# Substitutions in a minibinder against a Bacteroides muris leucine-rich repeat protein

The target was a leucine-rich repeat domain-containing protein from Bacteroides muris, or possibly one domain of it.

Target sequence: MPETLTKIEDSTFGLCKNLSIITIPQNVTYIGRWAFGNCSRLQNVIIKGKITPTITPTSFVEETGASIEDIAPLRFVLYIPKGCKEDYQNNSIWMAHAIAIFEE

Starting binder sequence: PSMVERSIAAAEEIIREIEENGDPDDPDDVRILIAARHFRERFVELPERNETDDSLTADFLNFVKYAEKHLGRPLEALQ

Here is the predicted structure of the unmutated complex.
């Protein structure tokens, strides 16, 4: 992704089933609905920017059945810049995804 | 044993379980293994006199809740 990118639009990486590691560039402050929908192999999300990106309840979801209500949050290890941990720990939407948070 | 020593043992228990019985194609096994290895490294790197790194311990115990749910059992090292 380009370093000048400020947002990741809705559905941008939808159905990228082999995507395991994604780096969110430093200027991204928004990640749209279903941007990483059904990225079922996602394991590491790396945030480069000091501003915590705003995400939606469906930015990182997978379909678990046939109904629209059959979705679950994707779970992953979250890597963030030093000094940012409290911003994420106070963000319940991000915390629904992070199985662990490491500052780097 | 100290809480740091118990935490290292718990991380090693998770690592051993997944290395021995896990599926490398199961994304949850991979995620948990990655995090457990990282926590072990962080605990091992603590200065000997810093026995009360409550932030690292609290983060680890939250991760353990996720790991125990996935494994279907509590970790022996933390009993």
């Amino acid at each position: 992704m380009p370093e000048t990118l400020t947002k990741i639009e809705d559905s941008t990486f939808g159905l990228c089933k082999n995507l395991s590691i994604i780096t969110i560039p430093q200027n991204v402050t928004y990640i749209g609905r279903w941007a990483f929908g059904n990225c079922s192999r996602l394991q590491n999300v790396i945030i480069k920017g000091k501003i915590t990106p705003t995400i939606t309840p469906t930015s990182f979801v997978e379909e678990t059945g046939a109904s629209i209500e059959d979705i679950a949050p994707l779970r992953f290890v979250l890597y963030i810049p030093k000094g940012c941990k409290e911003d994420y720990q106070n963000n319940s939407i991000w915390m629904a995804h992070a199985i662990a948070i490491f500052e780097e | 044993p100290s809480m740091v020593e118990r935490s290292i043992a718990a991380a090693e228990e998770i690592i051993r379980e997944i290395e021995e019985n896990g599926d490398p194609d199961d994304p949850d096994d991979v995620r948990i293994l990655i995090a457990a290895r990282h926590f072990r490294e962080r605990f091992v790197e603590l200065p000997e006199r810093n026995e009360t790194d409550d932030s690292l311990t609290a983060d680890f115990l939250n991760f353990v809740k996720y790991a125990e749910k996935h494994l279907g059992r509590p970790l022996e090292a933390l009993q």

All structures, and all judgments of whether binding improved, weakened or held, were computed rather than measured.

## D59G

In the starting design, the first reference, Asp59 on binder helix 3 formed a salt bridge with target Lys85 and a hydrogen bond with target Gln89. With D59G, predicted affinity fell sharply, and the binder could not be placed reliably. Glycine removes the carboxylate behind both interactions and also destabilizes helices, so either effect could have contributed.

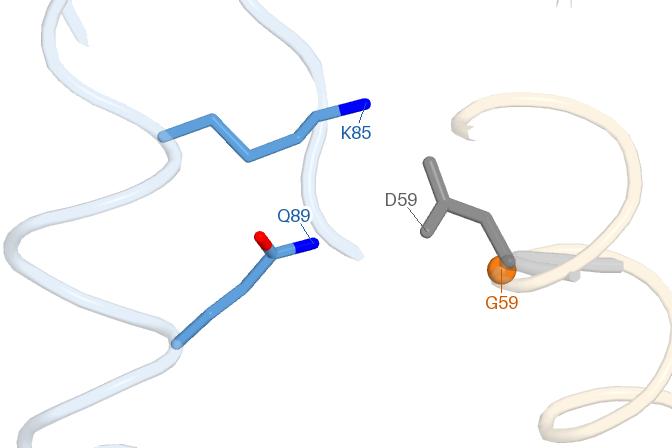
D59G near target Lys85 and Gln89, with the old side chain in gray, the new residue in orange and target residues in blue. Only one of the repeated predictions is pictured each time, with dashes for its possible hydrogen bonds; the text goes by what most predictions agree on, which may be fewer bonds.

## R31W and I34S

Arg31, on binder helix 2, hydrogen-bonded to the backbone of target Ser40, Leu42 and Arg75 and lay against Gln43 and Arg75. Binder Ile34, a turn away, also rested on target Gln43. Together, R31W and I34S were predicted to be very damaging, and no convincing complex emerged. Tryptophan cannot reproduce arginine's fan of hydrogen bond donors, and serine offers little packing surface, but their effects could not be separated.

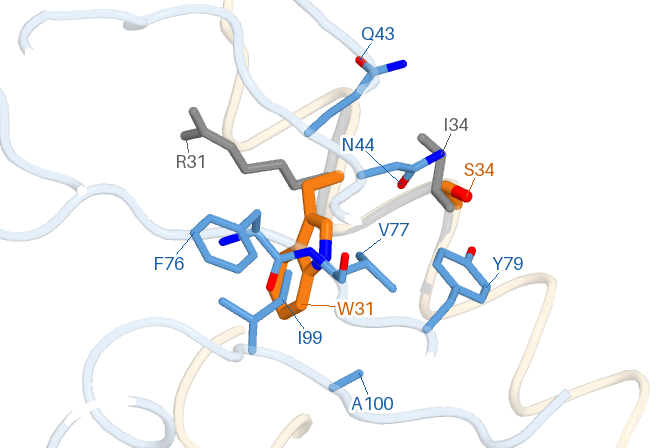
R31W and I34S, overlaid on the reference pose, with target Gln43, Asn44, Phe76, Val77, Tyr79, Ile99 and Ala100.

## I32V

Ile32 on binder helix 2 only grazed target Ile99. I32V was predicted to be tolerated, with no clear gain, and was not kept. Valine made the same glancing contact, suggesting that the missing carbon had contributed little. Binder Arg42 lost its hydrogen bond to the backbone of target Glu103 without evident cost.

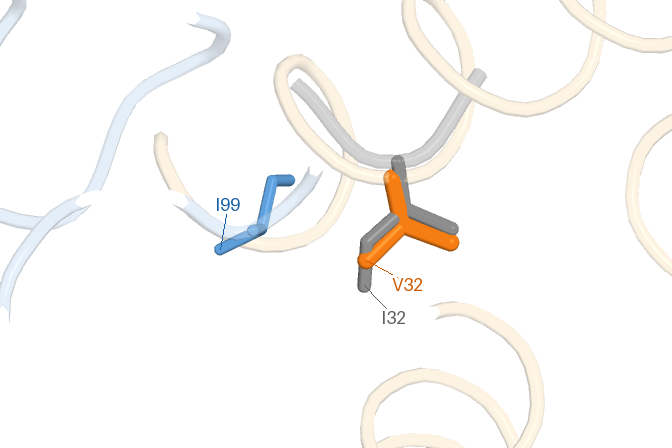
I32V beside target Ile99.

## V30Q and I34T

This variant changed two helix 2 residues facing target Gln43: Val30, which brushed it, and Ile34, which sat against it. Predicted affinity fell. Gln30 remained marginal, and Thr34 only skimmed target Asn44 and Tyr79. A new salt bridge from binder Arg42 to target Glu104 did not compensate. Lost packing at position 34 was a plausible cause, although Gln30 may have shared the blame.

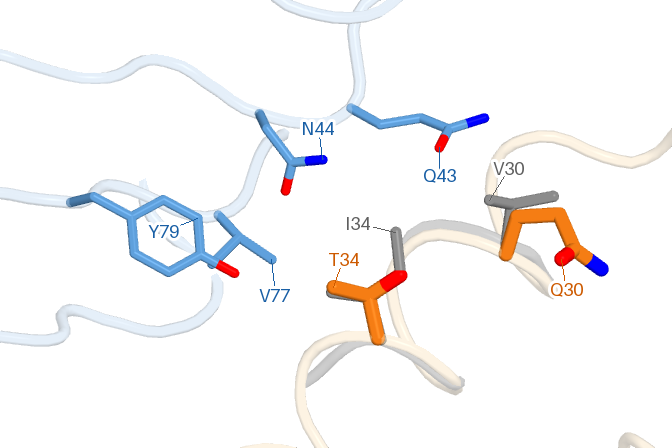
V30Q and I34T with target Gln43, Asn44, Val77 and Tyr79.

## D25Y and R31W

Asp25, in a binder loop, lay just within reach of target Arg41, while binder Arg31 held the target backbone at Ser40, Leu42 and Arg75. Combining D25Y with R31W was computed to be highly unfavorable, leaving no dependable binding mode. Suspicion fell on R31W, common to both variants that contained it and failed this way, although it was never tested alone.

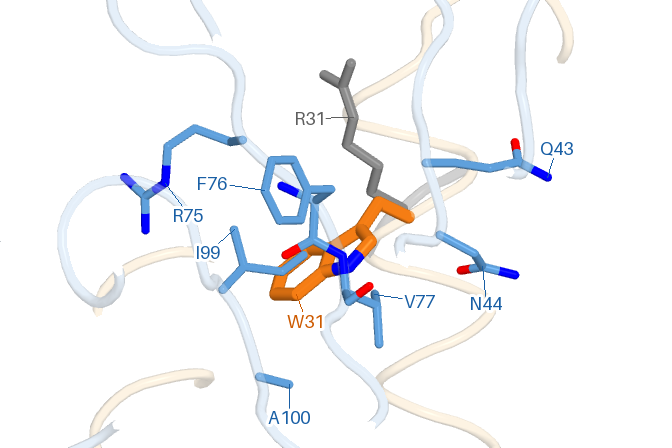
R31W, overlaid on the reference pose, among target Gln43, Asn44, Arg75, Phe76, Val77, Ile99 and Ala100.

## V30T

V30T exchanged a methyl for a hydroxyl on binder Val30, at the fringe of target Gln43. The substitution was predicted to be damaging. Threonine actually made fuller contact with Gln43, so the contacts did not explain the result.

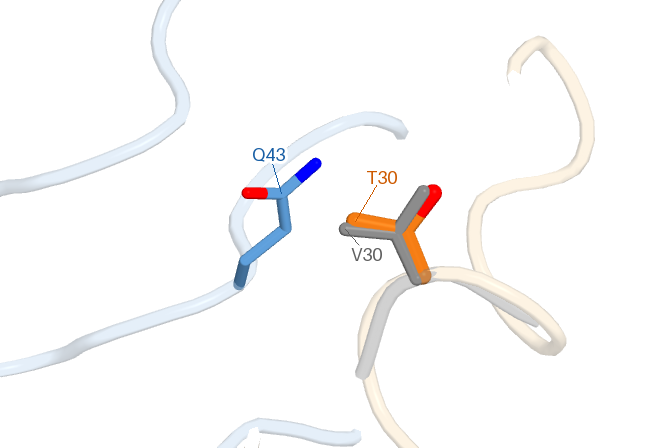
V30T beside target Gln43.

## R31Q

R31Q changed only binder Arg31, with its hydrogen bonds to the target backbone and its packing against target Gln43 and Arg75. Predicted affinity fell steeply, and the binder's position became uncertain. Glutamine can donate hydrogen bonds, but it is shorter and neutral. The site probably needed arginine's reach and broad, charged guanidinium group to engage backbone carbonyls on separate target loops.

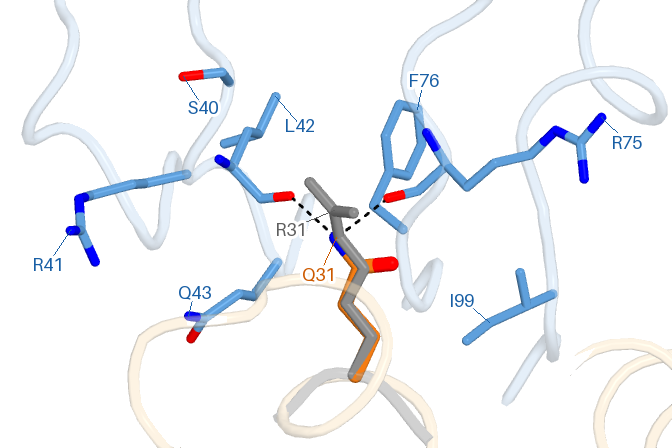
R31Q with target Ser40, Arg41, Leu42, Gln43, Arg75, Phe76 and Ile99.

## H38E and S55E

His38 on binder helix 2 lay against target Tyr79 and Phe102, and Ser55 on helix 3 scarcely reached target Lys85. H38E with S55E was predicted to be advantageous, and this variant replaced the starting design as the reference.

Glu38 kept both aromatic contacts and added a hydrogen bond to Tyr79, while binder Ile34 gained packing against target Val77. Glu55 touched target Lys85 and Gln89 only lightly, though its charge may have complemented the lysine. Either substitution, or both, could have produced the gain.

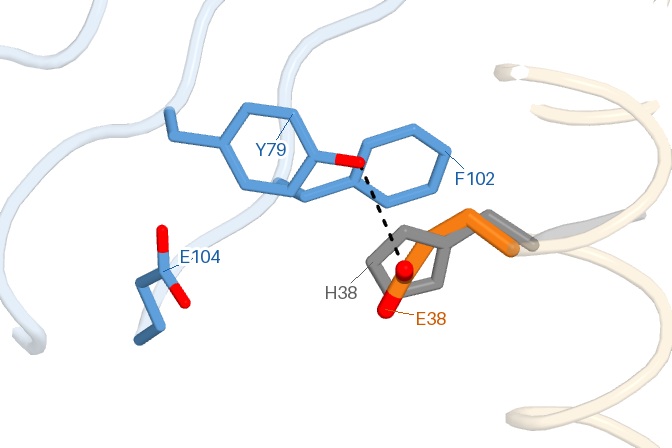
H38E with target Tyr79, Phe102 and Glu104.

## Y66F

Tyr66 on binder helix 3 rested on target Arg75 and Ile99. Predicted affinity rose with Y66F, which was carried forward. Phenylalanine kept both contacts, and elsewhere binder Asp25 gained a salt bridge to target Arg41. The ring apparently sufficed here, and removing the hydroxyl may have lowered the cost of burial against isoleucine and the aliphatic part of arginine.

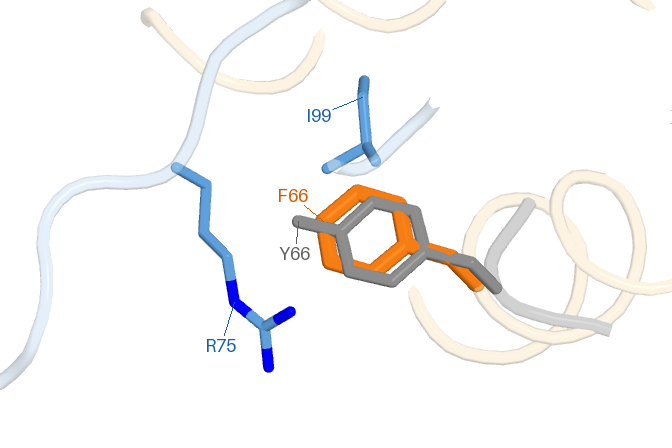
Y66F against target Arg75 and Ile99.

## E38K

E38K reversed the charge of binder Glu38, which hydrogen-bonded to target Tyr79 and lay against it and Phe102. The change was computed to be unfavorable. Lysine kept the Phe102 contact and formed a salt bridge with target Glu104, as did binder Arg42, but it abandoned Tyr79. Binder Phe63 gained contact with target Ile99, while binder Ile34 and Asp25 lost their interactions with target Val77 and Arg41, respectively. The new ion pairs seemed a poor exchange for engaging Tyr79.

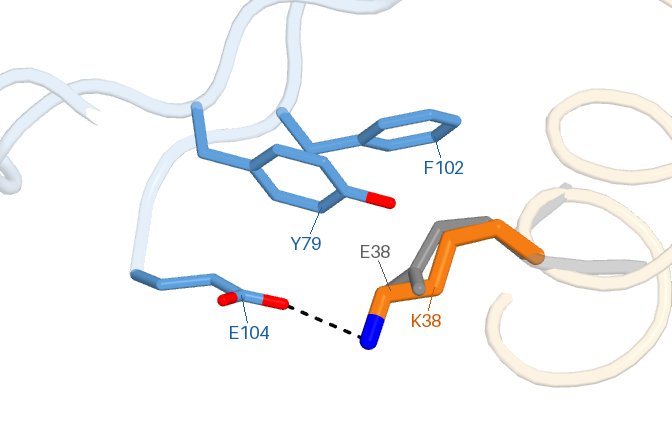
E38K with target Tyr79, Phe102 and Glu104.

## R31D and E38W

This variant replaced binder Arg31, bonded to the target's loop backbone, and binder Glu38, bonded to target Tyr79. A large fall in predicted affinity followed, with no trustworthy model of the complex. Aspartate is short, negative and unable to donate hydrogen bonds to carbonyls, so R31D could have been enough, given the R31Q result. The effect of Trp38 remained unresolved.

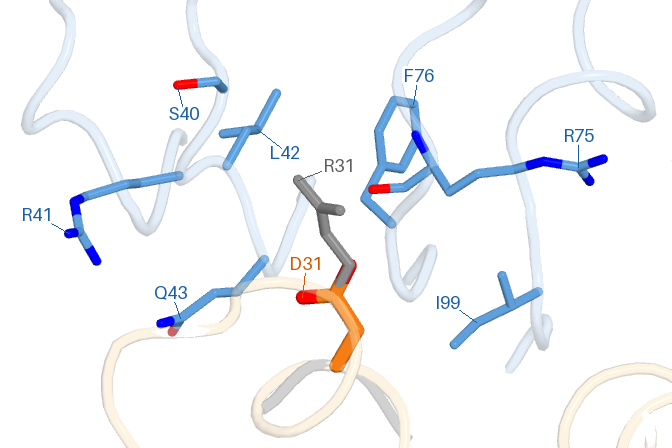
R31D, overlaid on the reference pose, with target Ser40, Arg41, Leu42, Gln43, Arg75, Phe76 and Ile99.

## V30P

Binder Val30 still made only slight contact with target Gln43. V30P was computed to be favorable, and the variant became the reference. Proline settled against Gln43, although the salt bridge between binder Asp25 and target Arg41 disappeared. Since threonine had also packed there and fared worse, contact alone was an unlikely explanation. Proline is often accommodated near the start of a helix, and it may have stiffened the backbone next to binder Arg31.

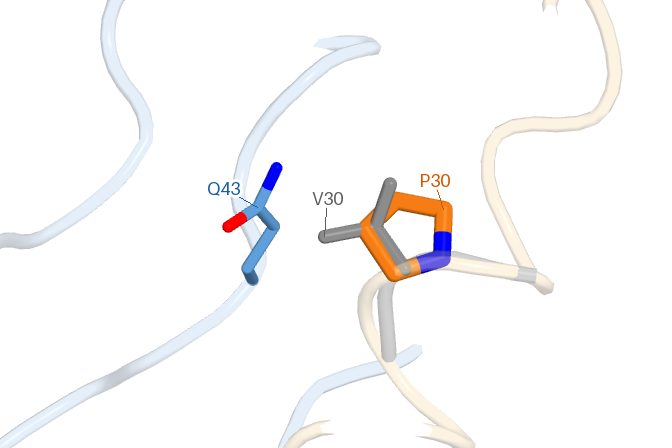
V30P beside target Gln43.

## A35I

Ala35 on binder helix 2 lightly touched target Val77, Ala100 and Phe102. A35I was predicted to be severely damaging, and no reliable docking arrangement remained. Although the patch is hydrophobic, the helix probably sat too close to it to admit a large, branched side chain.

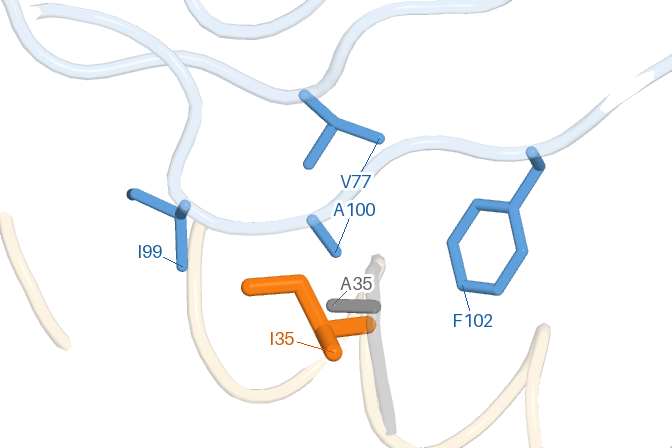
A35I with target Val77, Ile99, Ala100 and Phe102.

## A35V

A35V was a smaller enlargement of binder Ala35 over the same target patch. Here too, predicted affinity fell a long way. Valine pressed against target Val77, Ile99, Ala100 and Phe102, and binder Arg31 gained contact with target Ile99, but binder Phe39 lost its packing on target Ala100. The added contacts may have reflected crowding, and both valine and isoleucine suit a helix less well than alanine.

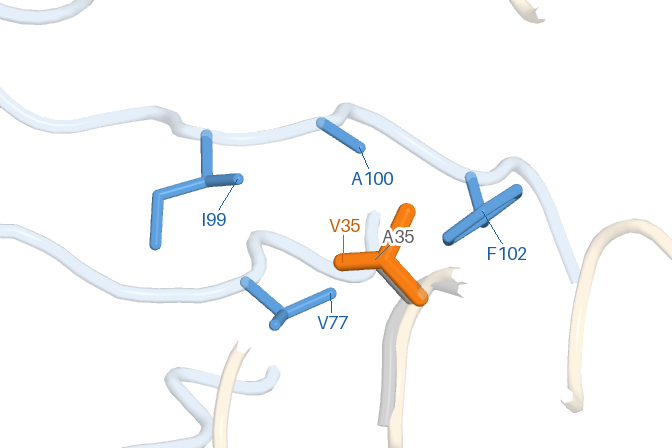
A35V with target Val77, Ile99, Ala100 and Phe102.

## P30N

P30N replaced the binder proline that rested on target Gln43. It was computed to be unfavorable, so Pro30 stayed. Asparagine also lay against Gln43, which supported the idea that proline's advantage came from its rigidity or nonpolar ring more than from simply reaching the target.

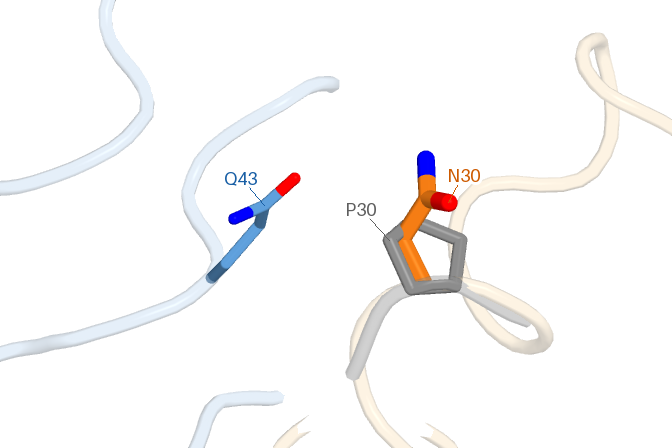
P30N beside target Gln43.

## E38R

E38R put a long, positive side chain in place of binder Glu38, the partner of target Tyr79 and Phe102. The substitution was predicted to be strongly damaging. Like lysine, arginine kept Phe102, paired with target Glu104 and left Tyr79. In addition, binder Arg42 lost its packing on target Phe102 and its hydrogen bond to the Glu103 backbone. Repulsion or crowding between arginines a turn apart may have deepened the loss.

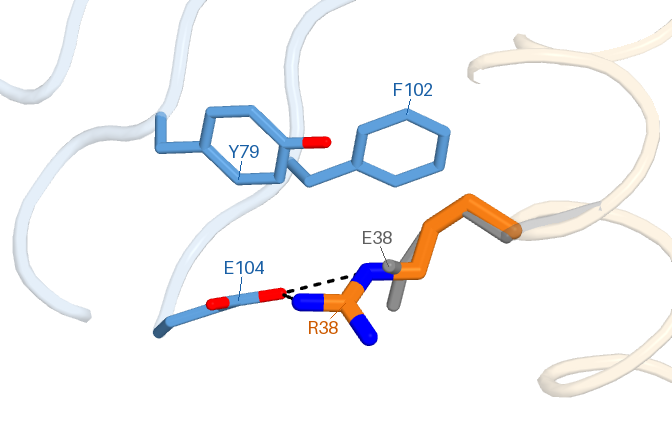
E38R with target Tyr79, Phe102 and Glu104.

## F39S

Phe39 on binder helix 2 lay against target Ala100 and Phe102. F39S left predicted affinity essentially unchanged and was not adopted. Serine only brushed Phe102, but binder Phe63 gained packing against target Ala100. That contact may have compensated, or the Phe39 ring may have contributed less than its position suggested.

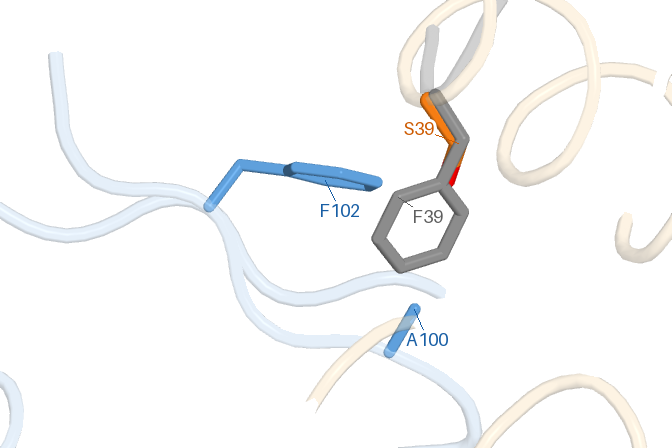
F39S with target Ala100 and Phe102.

## The design with V30P, H38E, S55E and Y66F

The best design carried these four substitutions, and its predicted affinity was far above that of the start. In its confidently modelled interface, binder Glu55 and Asp59 both formed salt bridges with target Lys85.

Final binder sequence: PSMVERSIAAAEEIIREIEENGDPDDPDDPRILIAAREFRERFVELPERNETDDELTADFLNFVKFAEKHLGRPLEALQ

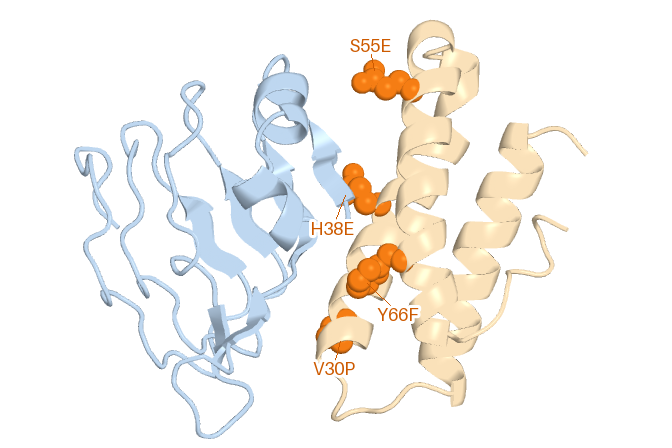
The final complex, with the target in pale blue, the binder in pale orange and the side chains changed from the start as orange spheres.

## What the predictions favored

On binder helix 2, the predictions favored arginine at 31, bonded to the backbone of target Ser40, Leu42 and Arg75. Every variant lacking it lost a reliable binding mode. Around it they preferred proline to polar residues at 30, and alanine to branched residues at 35. Isoleucine at 34 covered target Gln43, Asn44 and Val77, though its value was never isolated. At 38, they favored glutamate engaging target Tyr79 and Phe102, with binder Arg42 alongside on target Phe102 and the Glu103 backbone.

On helix 3, they favored aspartate at 59, and possibly glutamate at 55, facing target Lys85, together with phenylalanine at 66 against target Arg75 and Ile99. Binder positions 32 and 39 tolerated the smaller residues tried.

The changes to avoid were removing binder Arg31 or Asp59, adding branched bulk at 35 and placing a positive charge at 38. At those last two positions, predicted affinity fell even when the new side chain gained packing or a salt bridge.